The target is the HTH-type transcriptional regulator MalT from Thiospirochaeta perfilievii.

Target sequence: MILSAISDKKYKLIREYNLSIREVEIVELIVNGLSNNEIGSHLMISTSTVKKHVYNIFTKLNVGSRAQLILQVNRT

Starting nanobody, numbered sequentially: EVQLVESGGGLVQAGGSLRLSCAASGFTLRNNNRTWYRQAPGKEREWVAAIDIDGETDYADSVKGRFTISRDNSKNTVYLQMNSLKPEDTAVYYCNVLVPRNDDEFHPYWGQGTQVTVSS

This is the structural model for those sequences.
């Protein structure tokens, strides 16, 4: 079901794109529609720390926008 | 005009070393993540290594311990030192920079690529 599909996707993101566990958590929150500020509140870290993680995620996934990131993740 | 130019590729025997360079013009690399990708024939382009604005590095598992990314901000250049090369490392290597436009958008710049061929 949904949990099995999420687990498979999480594993694939780590394996194929070399995302850290933290980076995968942030990707999941982006896919769920959270802004950088909302991600920071959810994870109890600063917005600037979130921005650094988002930049690194976009770099590793080679995407230029949140829309592209969501499409990439859904294809994975 | 923004340009990224890779150099340093070539033919090398397995176990050998190569050092790739990527020189930027038209913008300053200091304020951007710098990334190496590679693409082998018939395969998708894969991320290899990155160095962020703070100088923190990260590597794909397949190259960890053998490749080292570094930078020289005074020369507006990023490097990839490749040691203990394997035939599996054969690919075109690309330099990439994503330039932030805002919180949600980044503009990619790519070099032309440099061929690395590792003979068995």
């Amino acid at each position: 079901m949904i949990l099995s599909a999420i687990s498979d996707k999480k594993y694939k993101l780590i394996r194929e794109y070399n995302l850290s566990i933290r980076e995968v958590e942030i990707v999941e929150l982006i896919v769920n529609g959270l802004s950088n500020n909302e991600i920071g509140s959810h994870l109890m870290i600063s917005t600037s720390t979130v921005k650094k993680h988002v930049y690194n995620i976009f770099t590793k996934l080679n995407v230029g926008s949140r829309a592209q990131l969501i499409l990439q993740v859904n294809r994975t | 005009e923004v340009q990224l130019v890779e150099s340093g590729g070539g033919l090398v025997q397995a176990g050998g070393s190569l050092r790739l360079s990527c020189a930027a013009s038209g913008f300053t690399l200091r304020n951007n993540n710098r990334t190496w990708y590679r693409q082998a024939p018939g395969k998708e382009r894969e991320w290899v290594a990155a160095i962020d604005i703070d100088g923190e590095t990260d590597y794909a598992d397949s190259v960890k311990g053998r490749f080292t990314i570094s930078r020289d901000n005074s020369k507006n250049t990023v490097y990839l030192q490749m040691n203990s090369l394997k035939p599996e490392d054969t690919a075109v290597y690309y330099c990439n920079v994503l330039v932030p436009r805002n919180d949600d958008e980044f503009h990619p710049y790519w070099g032309q690529g440099t061929q690395v061929t590792v003979s068995s």

All structures and binding changes here are computed predictions, not measurements.

Swap in D54S/L98N and the nanobody ends up a far weaker predicted binder. In the starting design, our first template, Asp54 forms a salt bridge with target Lys52, and Leu98 rests against target Phe58 and Thr59. The variant has no reliable docked structure. Losing the charge or making a hydrophobic contact polar could each be responsible.

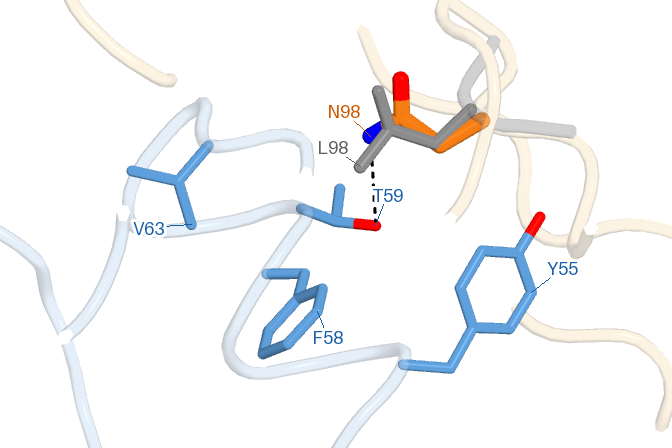
L98N beside target Tyr55, Phe58, Thr59 and Val63, with the old side chain gray, the new one orange and target residues blue. Here and below, any dashes link polar atoms that lie close in one sampled model; the discussion ignores those that don't recur across predictions.

Between the template and the N32H/D104Y variant, neither is predicted to bind better. His32 only grazes target Tyr55, where Asn32 made a hydrogen bond. Tyr104 trades the aspartate's salt bridge and backbone hydrogen bond with target Arg66 for packing against target Asn36 and Arg66, which may compensate.

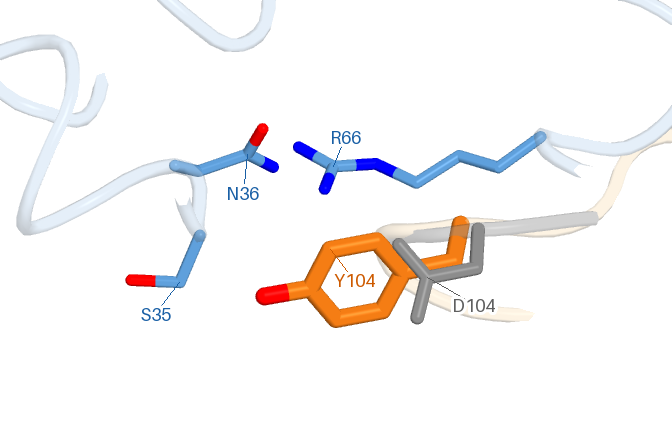
D104Y with target Ser35, Asn36 and Arg66.

With D54E/P100W, the modelled binder underperforms the template. Glu54 keeps the charge that paired with target Lys52 but reaches farther, while Trp100 adds bulk where proline lay against target Tyr55. No dependable pose emerges to separate these effects.

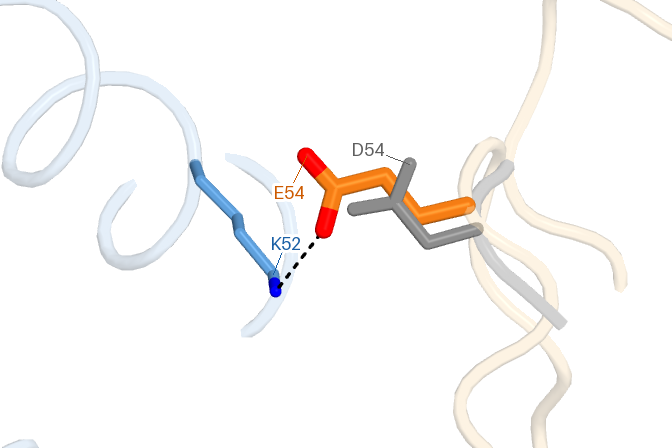
D54E with target Lys52.

Introducing L98I is expected to leave binding intact. Ile98 keeps the backbone hydrogen bond to target Tyr55 and the packing against target Phe58 and Thr59. It also leans on that tyrosine, and binder Phe106 reaches target Val54, but the extra contact brings no advantage, so leucine stays.

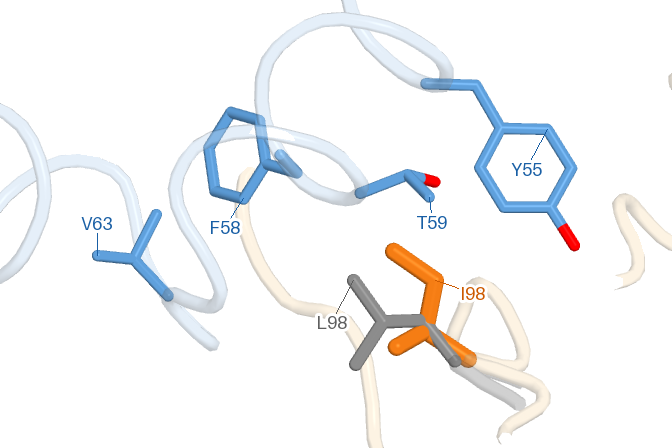
L98I with target Tyr55, Phe58, Thr59 and Val63.

Placed in the template, N33F/D58E/D104H seems highly unfavorable to predicted binding. Asn33 had hydrogen-bonded to target Asn56 and Thr59, while Asp58 and Asp104 paired with target Lys60 and Arg66, respectively. A phenyl ring cannot supply those hydrogen bonds, though without a trustworthy structure no single swap can be blamed.

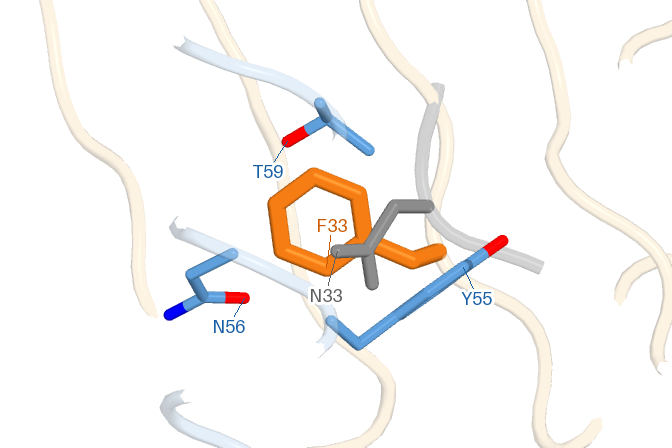
N33F with target Tyr55, Asn56 and Thr59.

Swap in T35I and predicted binding ends up weaker. Thr35 sits against target Thr59, and isoleucine replaces its hydroxyl with a larger, nonpolar group. The variant cannot be placed reliably, so crowding or lost polarity is only an inference.

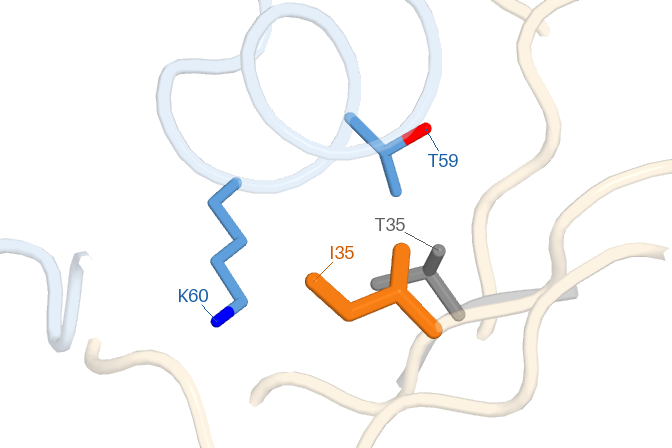
T35I with target Thr59 and Lys60.

Of the template and the N33F/P100M variant, the better predicted binder is the template, by a wide margin. Both original residues touch target Tyr55, and the variant finds no convincing pose. Another large drop involving Phe33 suggests that the asparagine's hydrogen bonds matter, although Met100 may contribute.

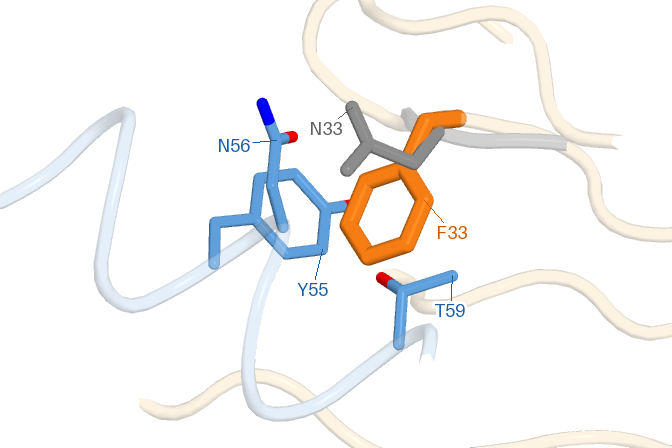
N33F laid onto the earlier design's pose, with target Tyr55, Asn56 and Thr59.

With D103G/E105D/F106Y, the modelled binder performs like the template. Gly103 gives up the salt bridge to target Lys51, and position 105 still only brushes the target. Tyr106 preserves the phenylalanine's packing against target Tyr55 and Phe58 and its backbone hydrogen bond with target Gly64. The Lys51 bridge looks dispensable in this combination.

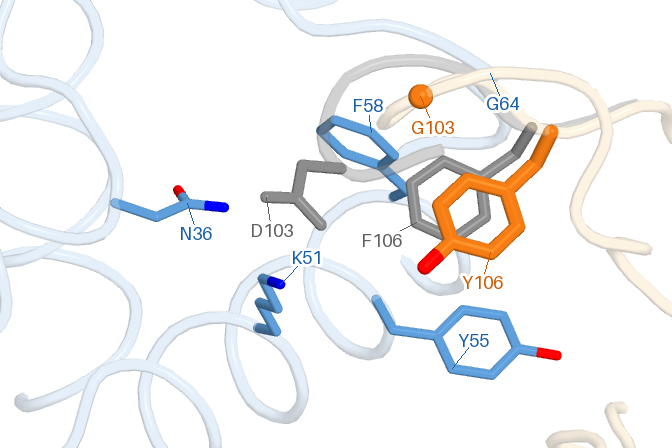
F106Y and D103G with target Asn36, Lys51, Tyr55, Phe58 and Gly64.

Introducing F106I is predicted to lower binding sharply. No credible complex remains to show what becomes of the contacts with target Tyr55, Phe58 and Gly64. Since tyrosine is tolerated here, this aromatic patch probably needs a flat ring that branched isoleucine cannot mimic.

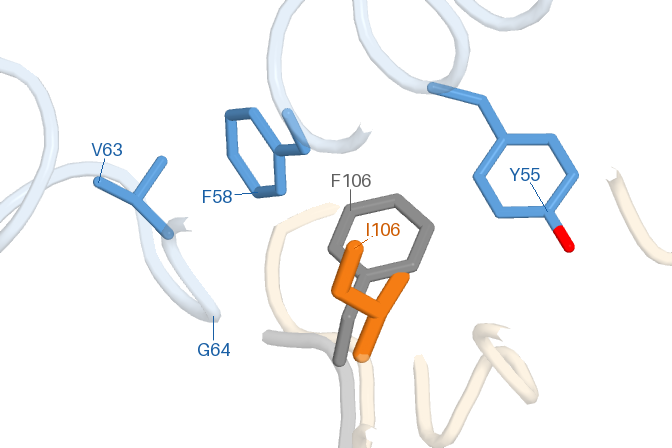
F106I with target Tyr55, Phe58, Val63 and Gly64.

In the template, N102S/E105D/F106Y seems inconsequential for computed binding. Position 102 has no lasting target contact before or after, Asp105 stays peripheral, and Tyr106 again does the phenylalanine's job. Binder Asp104 loses its backbone hydrogen bond with target Arg66 but picks up target Asn36 and Val54, possibly an even trade.

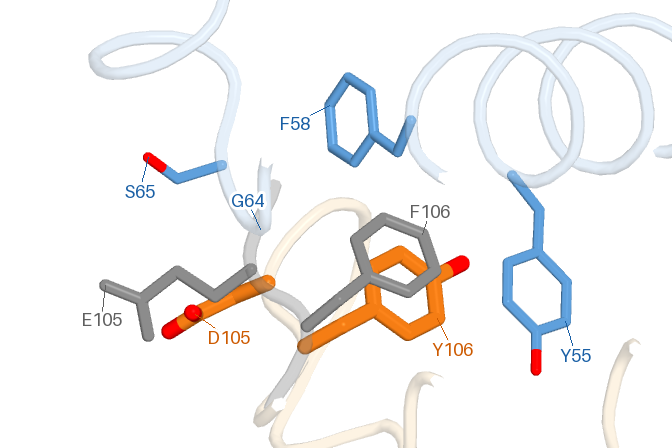
F106Y and E105D with target Tyr55, Phe58, Gly64 and Ser65.

Swap in D54W/L98V and the variant is expected to bind much like the template. Trp54 lies against target Lys52, whose salt bridges to binder Asp52 and Asp54 disappear. The smaller Val98 packs against target Tyr55 instead of Phe58 and Thr59. New nonpolar contact may offset these losses.

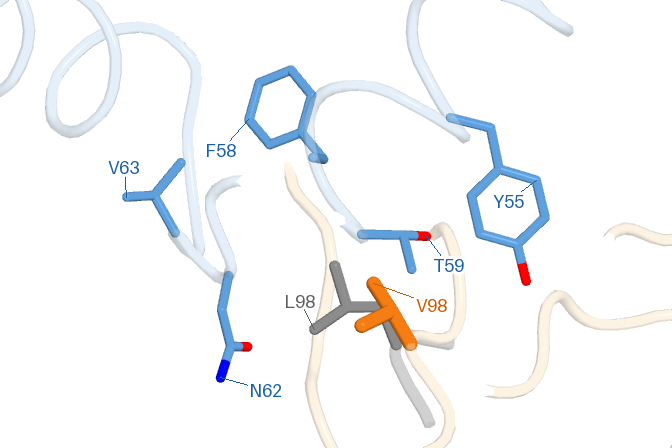
L98V with target Tyr55, Phe58, Thr59, Asn62 and Val63.

Of the template and the D58W variant, the better predicted binder is the variant. Trp58 exchanges a salt bridge with target Lys60 for packing against target Asn56 and Lys60. Binder Asp52 and Tyr59 gain hydrogen bonds to target Asn56 and Asn18, respectively, while binder Thr35, Tyr37 and Trp47 shed some contact. The broad indole plausibly suits the lysine's aliphatic stem. This becomes the template.

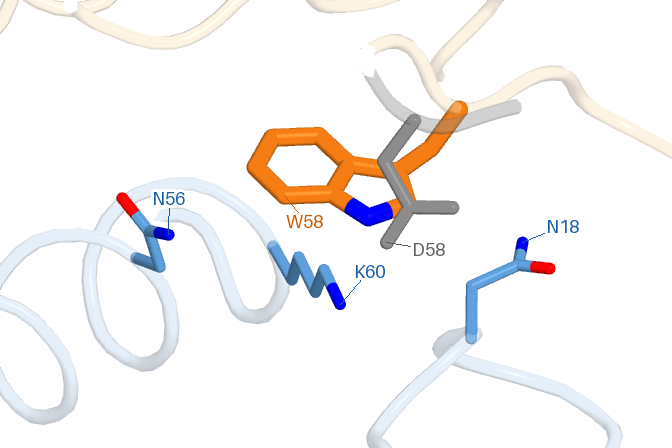
D58W with target Asn18, Asn56 and Lys60.

With L98F/D103K, the modelled binder falls far short of the new template. Phe98 may be too bulky for the leucine's place against target Phe58, and Lys103 puts a positive charge where aspartate paired with target Lys51. The pose is too uncertain to distinguish these explanations.

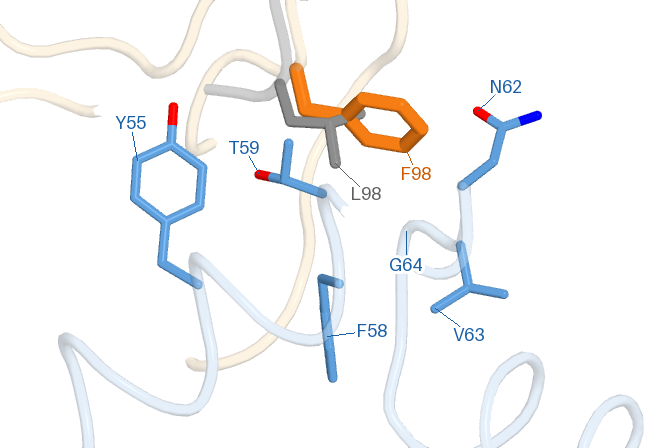
L98F with target Tyr55, Phe58, Thr59, Asn62, Val63 and Gly64.

Introducing R34L/R101K/F106Y is predicted to raise binding. Positions 34 and 101 make no persistent target contact either way, and Tyr106 retains the existing interactions. Binder Trp47 gains a hydrogen bond to the backbone of target Thr59, while binder Pro100 leaves target Tyr55. These contacts do not clearly explain the gain, and earlier Tyr106 variants were neutral. All three swaps carry forward.

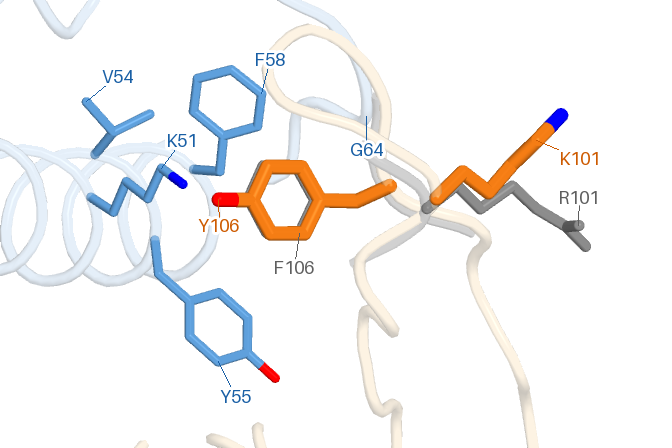
F106Y and R101K with target Lys51, Val54, Tyr55, Phe58 and Gly64.

Placed in this template, D54L/Y59A/D104Y seems unfavorable to predicted binding. Leu54 and Tyr104 touch target Lys52 and Arg66, respectively, but cannot form the aspartates' salt bridges, and Ala59 loses the backbone hydrogen bond to target Asn18. Each aspartate has been replaced before without a net penalty, so the cost may be cumulative or come from Ala59.

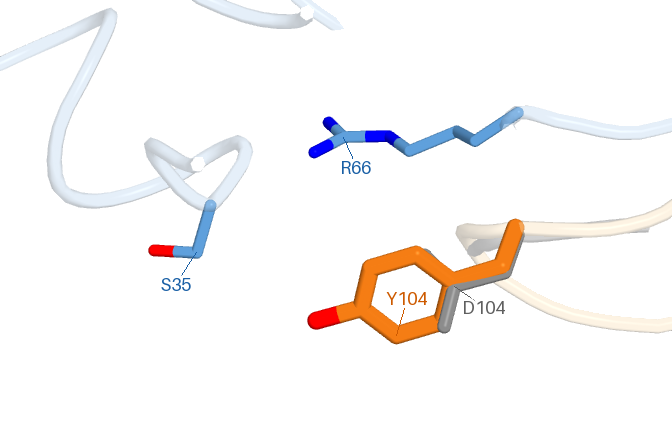
D104Y with target Ser35 and Arg66.

Swap in L29F/P100R and the nanobody ends up a stronger predicted binder. Neither original residue holds a steady target contact, nor does Phe29, and Arg100 sits near target Lys51, which would ordinarily repel it. Binder Asp104 trades its backbone hydrogen bond with target Arg66 for a hydrogen bond to target Asn36, and binder Tyr106 adds packing against target Gly64. The contacts leave the gain largely unexplained. Both swaps are kept.

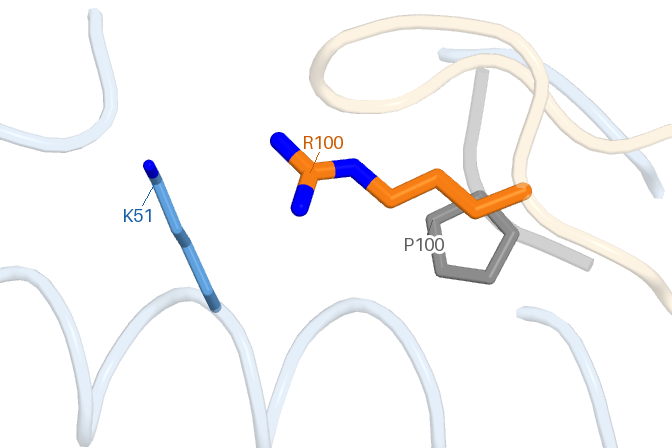
P100R with target Lys51.

The best design overall carries L29F/R34L/D58W/P100R/R101K/F106Y. It has a confidently modelled interface and is predicted to bind far better than the start.

Final sequence: EVQLVESGGGLVQAGGSLRLSCAASGFTFRNNNLTWYRQAPGKEREWVAAIDIDGETWYADSVKGRFTISRDNSKNTVYLQMNSLKPEDTAVYYCNVLVRKNDDEYHPYWGQGTQVTVSS

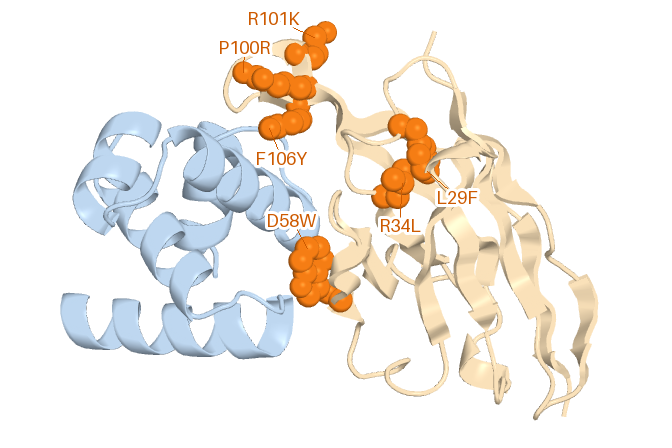
The final complex, with the target pale blue, the binder pale orange and side chains that differ from the start as orange spheres.

The predictions favor a binder that covers target Tyr55, Phe58 and Thr59. On the binder, that means an aromatic ring at 106 (phenylalanine or tyrosine), an aliphatic residue at 98 (leucine, isoleucine or possibly valine), threonine over isoleucine at 35, and probably a hydrogen-bonding asparagine at 33. At binder position 58, tryptophan against target Asn56 and Lys60 beats aspartate.

Around that core, binder aspartates 52, 54, 103 and 104 meet target Lys52, Lys51 and Arg66. Individual salt bridges appear negotiable, but keeping them, along with binder Tyr59, is the safer choice. R34L/R101K/F106Y and L29F/P100R are favored only as sets. The clearest swaps to avoid are F106I and T35I. Phenylalanine at 33, asparagine or phenylalanine at 98, and lysine at 103 are also suspect, though each appears only alongside other swaps.